Client: The target is peptide deformylase from Chryseobacterium.

Target sequence: MLSFSAEINPTDPNTAVLVKRMKESLLSTDGGVGIAAPQVGINRRIIWVQRFDKEGTPLEYFINPVIVWRSDLQNLGPEGDLSIPDFRDQFYRSKVIQLEYVDLKGQKYSEIVEGFTAVIFQHEIDHLFGILISDKKEKEKNDSYKKVEAYQKSDLNRR

Starting minibinder: MKRKRIILDKRERELFDELFSAQDDMSDEELEEYISKNPELDKFVQKMQKILGKDNPNFMDYFKI

Consultant: The structures and effects discussed here come from a structural model, so they are likely but unverified predictions.

Client: Could R3G cost the binder some of its predicted grip on the target?

Consultant: No, the modelled grip tightens. Binder R3, in the N-terminal loop, only grazes target L27, whereas G3 forms a backbone hydrogen bond with it. Binder K4 also gains hydrogen bonds to target D30 and G31. Glycine's flexibility probably lets the loop settle closer. This design becomes the parent, the best so far and the base for further replacements.

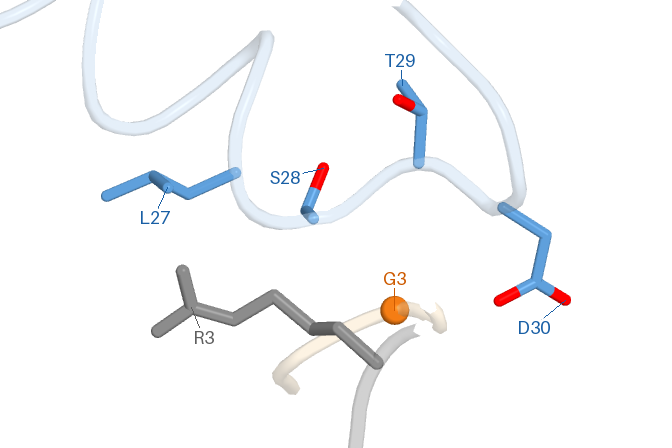
R3G near target L27 to D30, with the old side chain gray, the new one orange and target residues blue. Throughout, dashed lines are the polar contacts of just the one model drawn; the text counts only contacts that most of the models share.

Client: Evaluate K4L: is the prediction a better binder, a worse one, or equivalent?

Consultant: A worse predicted binder. Binder K4 rests against target D30 and bonds through its backbone to D30 and G31; leucine merely brushes T29. A positive side chain plausibly suits the acidic D30 better. The parent stays.

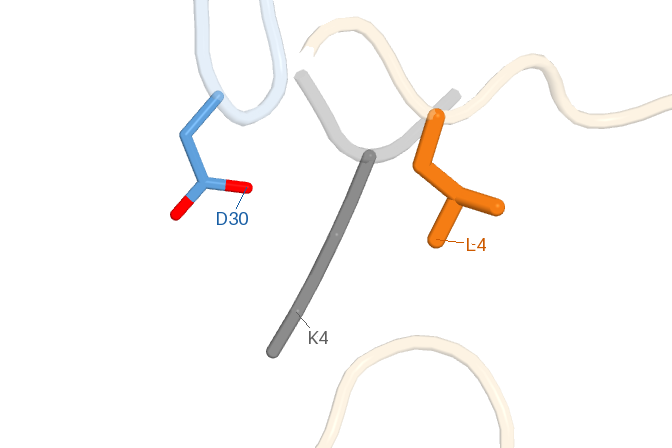
K4L beside target D30.

Client: Up, down, or flat: how does L8E with R13K affect predicted binding?

Consultant: Far down. In the parent, binder L8 lies against target F52 and T57, and R13, in the first helix, against K54, E55 and T57. The variant has no reliable pose. Putting a charge against a hydrophobic patch may be costly, but neither replacement is isolated. Both are dropped.

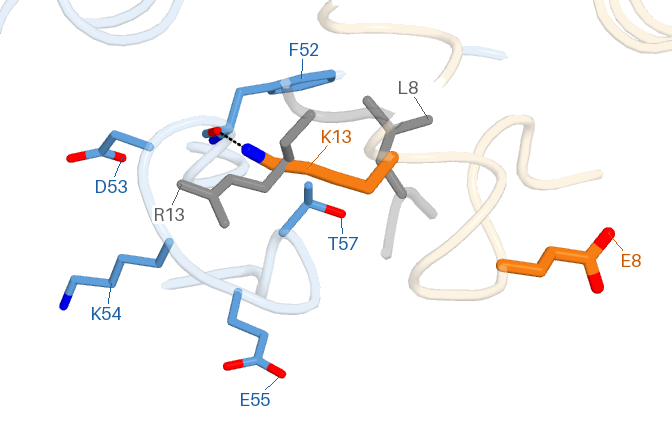
L8E and R13K near target F52, K54, E55 and T57.

Client: Could R13E with Q23E weaken the modelled grip?

Consultant: Yes, the modelled grip loosens. Binder R13 sits by target E55, and Q23 hydrogen-bonds to the backbone of target L76. The variant cannot be placed with confidence. Glutamate might repel E55 at one site and lack a hydrogen-bond donor at the other. The parent stays.

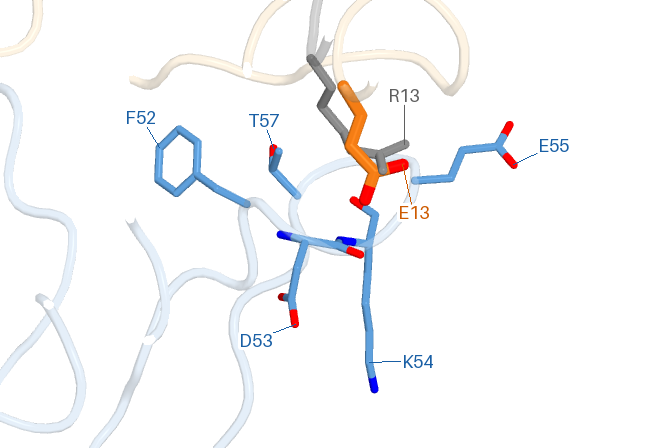
R13E near target F52 to E55 and T57.

Client: Is D24Q predicted to be better, worse, or equivalent?

Consultant: Better, by prediction. Both residues at this first-helix position touch target N75 and hydrogen-bond to the L76 backbone. Elsewhere, binder M60 gains target F116 while binder F20 loses V119. A neutral amide may suit the site, though the contacts hardly explain the gain. D24Q joins the parent.

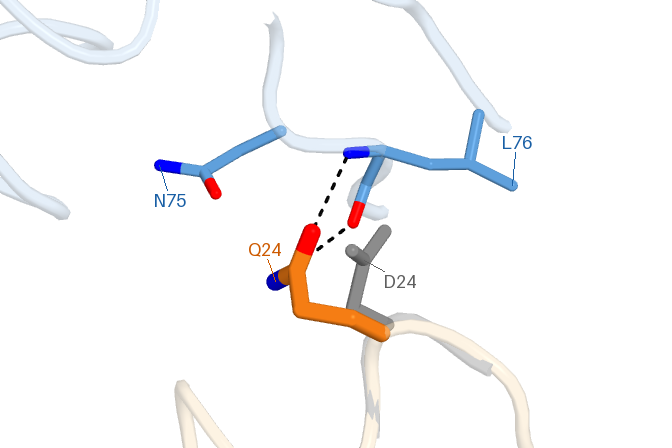
D24Q beside target N75 and L76.

Client: Do M1H, F16V and K64S together send predicted binding up, down, or leave it flat?

Consultant: Far down. Binder positions 1 and 64 keep their contacts, but where F16 meets target F52 and F116, valine scarcely reaches F116. Binder I65 also loses its backbone bond to target G80. The missing ring is a plausible cause, though not an isolated one. None is kept.

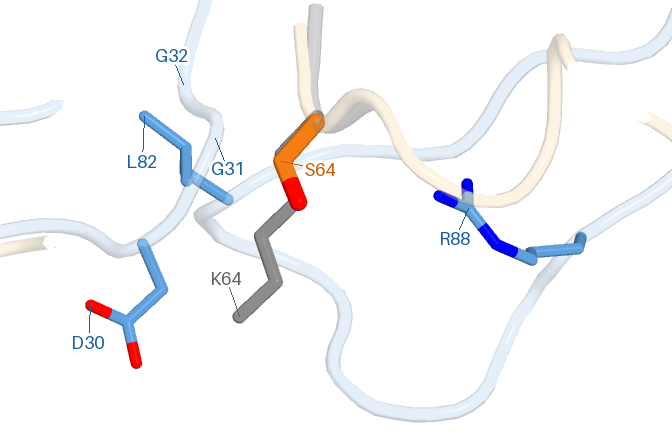
K64S near target D30 to G32, L82 and R88.

Client: Could R5Y cost some predicted grip?

Consultant: Yes, the predicted grip loosens greatly. Binder R5 touches target L27 and hydrogen-bonds to the backbones of L26 and G32. Tyrosine keeps L27, adds Q50 and L59, and bonds to the T57 and L59 backbones instead. Binder K4 loses its hold on target D30 and G31, suggesting that the ring pulls the loop out of place. The parent stays.

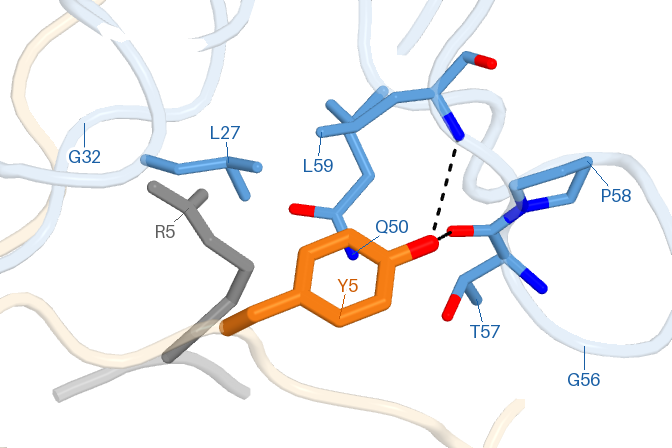
R5Y among target L27, G32, Q50, T57 and L59.

Client: Evaluate Q24R: better, worse, or equivalent in the model?

Consultant: Worse in the model. Arginine at binder position 24 still touches target N75 but gives up glutamine's hydrogen bond to the L76 backbone. It may be too long for that geometry. Q24 stays.

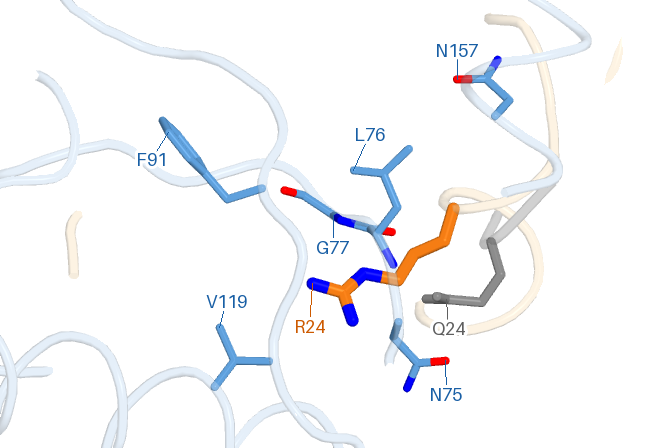
Q24R near target N75, L76 and G77.

Client: Up, down, or flat for predicted binding with K64F?

Consultant: Up. This residue in the binder's C-terminal loop keeps its backbone bonds to target G31 and V33 and its contact with L82, and the ring adds D81. Broader surface coverage probably helps, even though binder D61 loses some contact with target R88. K64F enters the parent.

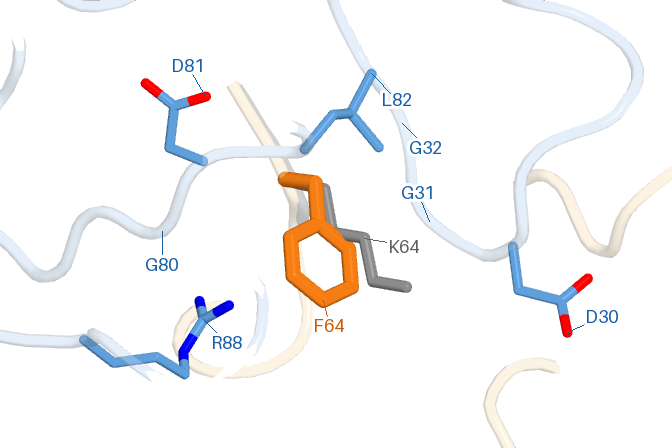
K64F near target G31, D81 and L82.

Client: Could D17N loosen the computed grip?

Consultant: Yes, the computed grip loosens. Neither residue at this first-helix position makes lasting contact with the target. Binder Q24 loses a contact with target L76, but the cause remains unclear. D17 stays.

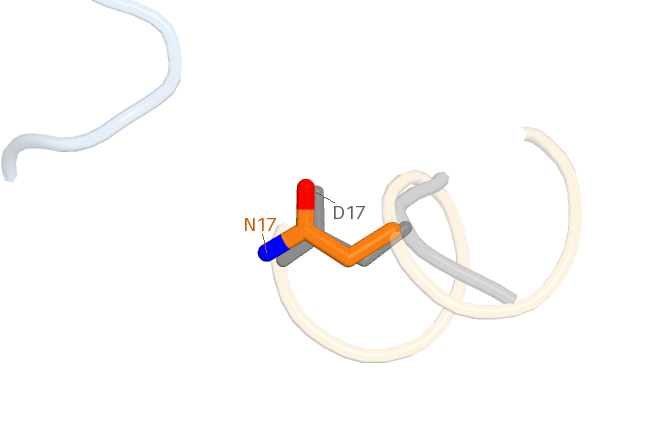
D17N, with no target residue close enough to be drawn.

Client: Evaluate R13V, M60S and I65F together: a better, worse, or equivalent predicted binder?

Consultant: About equivalent, as predicted. Binder V13 trades target K54, E55 and T57 for D53. Binder M60 only skims the target, while S60 touches P78 and F116 and bonds through its backbone to R88. Binder F65 retains isoleucine's pocket, including target V33, F116, I120 and H123, and adds V119 and backbone bonds to Q39 and L82. However, binder Q23 and Q24 lose contacts with target L76, so gains and losses may cancel. The parent stays.

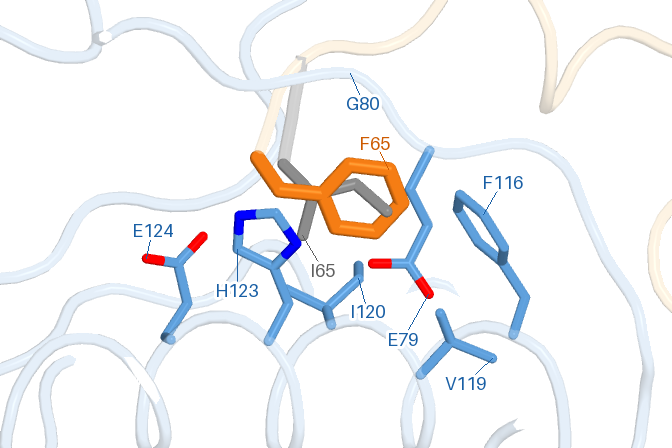
I65F among target E79, F116, V119, I120 and H123.

Client: And R13V, L52F and I65F: is predicted binding up, down, or flat?

Consultant: Up. Binder V13 and F65 make the same new contacts as in the previous design, and binder D61 again gains a salt bridge to target R88. The binder's own F52, in its third helix, now rests on target G31, which leucine only grazed. Fuller packing may help, but no single replacement can take the credit. All three enter the parent.

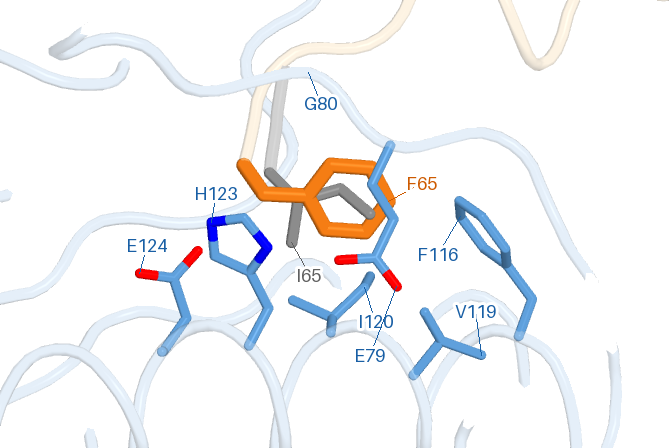
I65F near target G80, F116, V119, I120 and H123.

Client: Could M60S alone cost some modelled grip?

Consultant: Yes, the modelled grip loosens. Binder M60 bonds through its backbone to target R88, while serine here touches P78 and F116 instead. Serine made that bond in an earlier design, so the contacts are an incomplete explanation. The result does suggest that M60S held that design back. M60 stays.

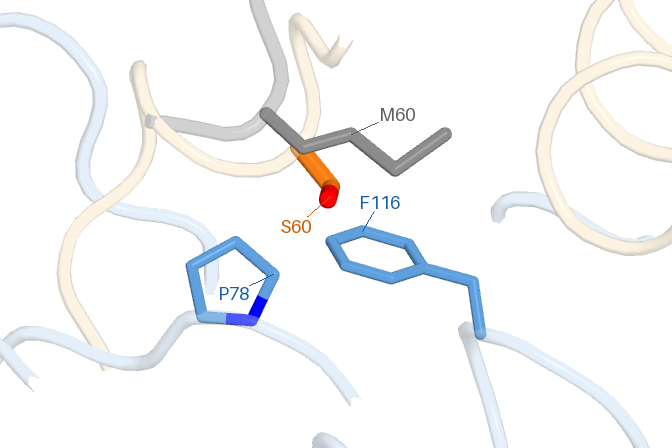
M60S beside target P78 and F116.

Client: Are E29D and D55P together predicted to be better, worse, or equivalent?

Consultant: Worse, by prediction. Neither binder position, in the second helix and a loop respectively, holds the target before or after. Yet binder Q23 loses its bond to target L76, and binder D61 its salt bridge to target R88, perhaps through a shift in the fold. Neither is kept.

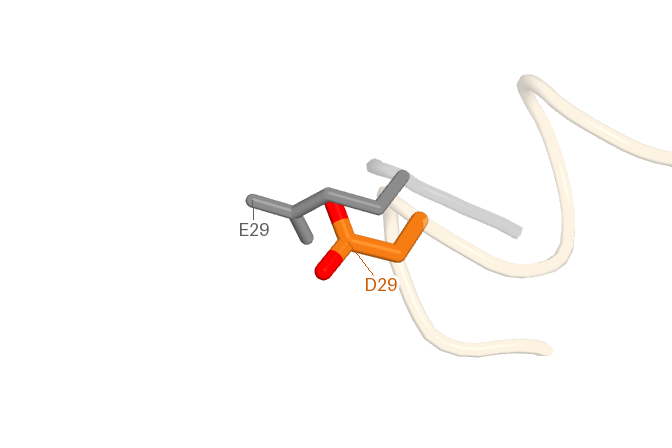
E29D, with no target residue near enough to be shown.

Client: Up, down, or flat: what does N38D with M60S do to predicted binding?

Consultant: Down. Binder loop position 38 stays clear of the target. Binder S60 touches target P78 but lacks M60's bond to R88, and binder Q23 releases target L76. M60S already fares worse alone, so N38D's role is uncertain. The parent stays.

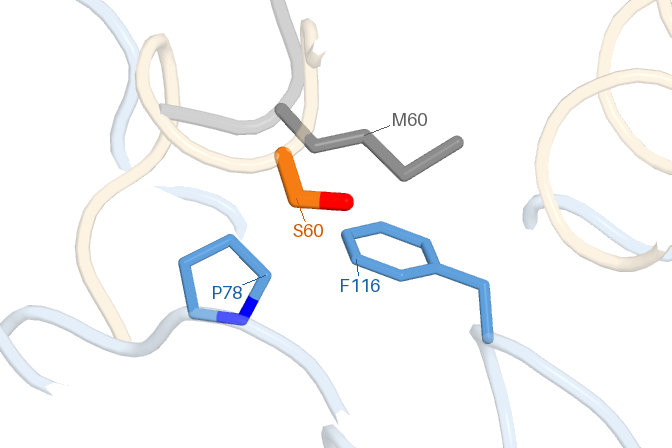
M60S near target P78 and F116.

Client: Could K4T, L8Q and F16V together weaken the predicted grip?

Consultant: Yes, the predicted grip loosens greatly. In the parent, binder K4 holds target D30 and G31, L8 lies against target F52 and T57, and F16 meets target F52 and F116. The variant has no dependable pose. Smaller or more polar side chains may undermine these anchors, but the blame cannot be divided. All are dropped.

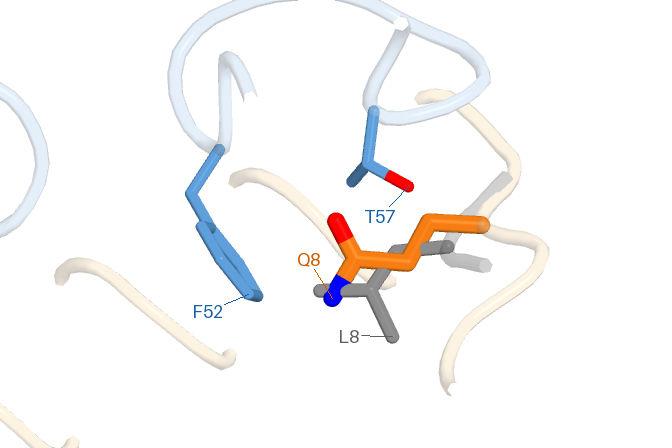
L8Q beside target F52 and T57.

Client: Evaluate I6L: better, worse, or equivalent in the model?

Consultant: About equivalent in the model. Binder position 6 keeps its backbone bond to target Q50, loses contact with target F52 and adds a backbone bond to T57. Either hydrophobic side chain seems able to support this backbone pairing. I6 stays.

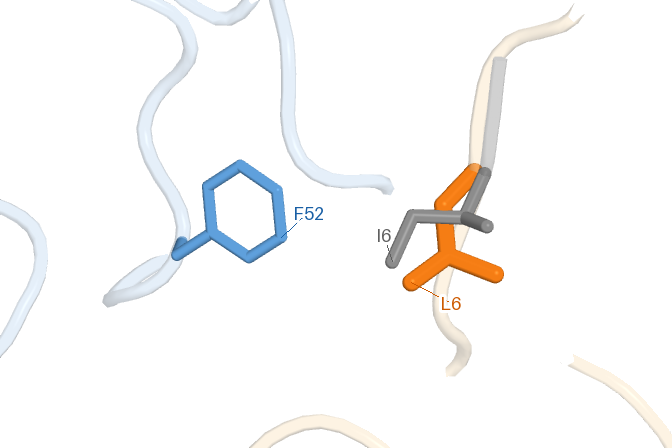
I6L beside target F52.

Client: With G3D, L8E and F64Q, is predicted binding up, down, or flat?

Consultant: Down. Binder D3 loses glycine's bond to target L27, and K4 lets go of target D30 and G31. Binder E8 leaves target F52 and T57, only brushing E55 and G56. Binder Q64 keeps the backbone bonds and L82 contact, and hydrogen-bonds to target D81 where the ring lay against it. The N-terminal losses look the likelier cause, though that is inference. The parent stays.

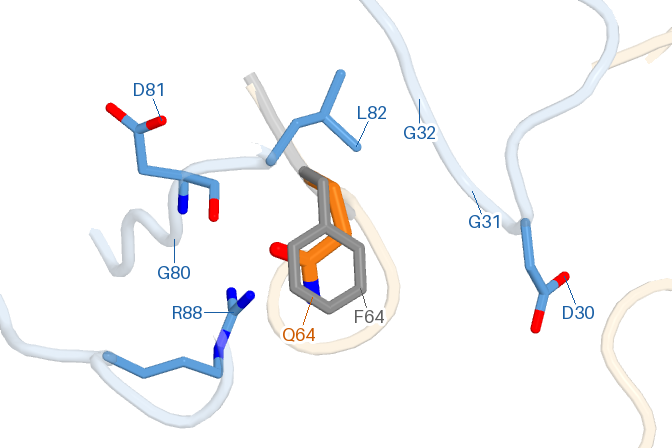
F64Q near target G31, D81 and L82.

Client: Could L19I with F59V cost some computed grip?

Consultant: No, the computed grip tightens. Neither binder position, in the first helix and the C-terminal loop respectively, has lasting target contact before or after. Binder F20 gains target V119, while binder F52 leaves target G31. Altered internal packing may be responsible, but the contacts do not settle it. Both are carried forward.

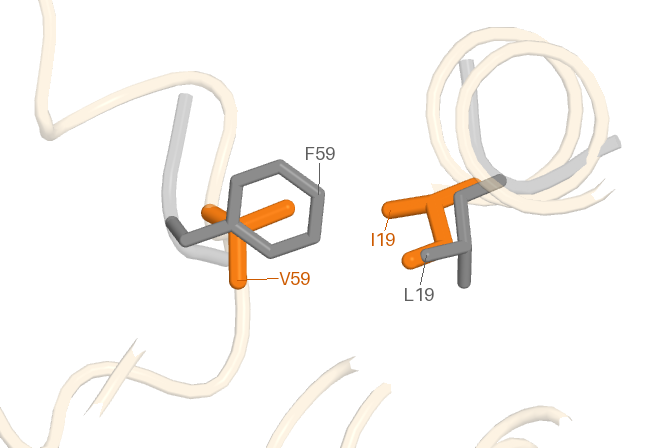
L19I and F59V, with no target residue close enough to be drawn.

Client: Which design is best overall?

Consultant: That last one, carrying R3G, R13V, L19I, D24Q, L52F, F59V, K64F and I65F. It is predicted to bind far better than the start, with a confidently modelled interface.

Its sequence is: MKGKRIILDKREVELFDEIFSAQQDMSDEELEEYISKNPELDKFVQKMQKIFGKDNPNVMDYFFF

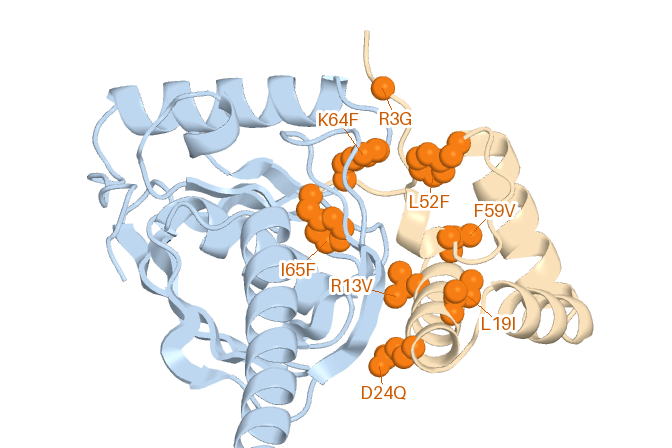
The final complex, with the target pale blue, the binder pale orange and side chains that differ from the start as orange spheres.

Client: What does this target want from a binder?

Consultant: The predictions favor two backbone-bonded terminal loops with a helix alongside. At the binder's N-terminus, they favor glycine at 3 by target L27, lysine at 4 by D30 and G31, and arginine over tyrosine at 5. Isoleucine or leucine serves at 6, by target Q50.

Hydrophobic binder residues L8, F16, F20 and F63 cover the surface around target F52 and F116. Glutamines at binder positions 23 and 24 suit target L76 and N75. At the C-terminus, the predictions favor methionine over serine at 60, with D61 pairing with target R88. They favor phenylalanine at 64, against target D81 and L82, and the best design has another at 65, in the pocket of target V33, V119, I120 and H123.

The predictions argue against replacements that dislodge binder K4, and against arginine at 24. Polar residues at 8 and valine at 16 also look unfavorable, though they appear only in combinations. Positions away from the target deserve care too, since replacements there move predicted binding in both directions.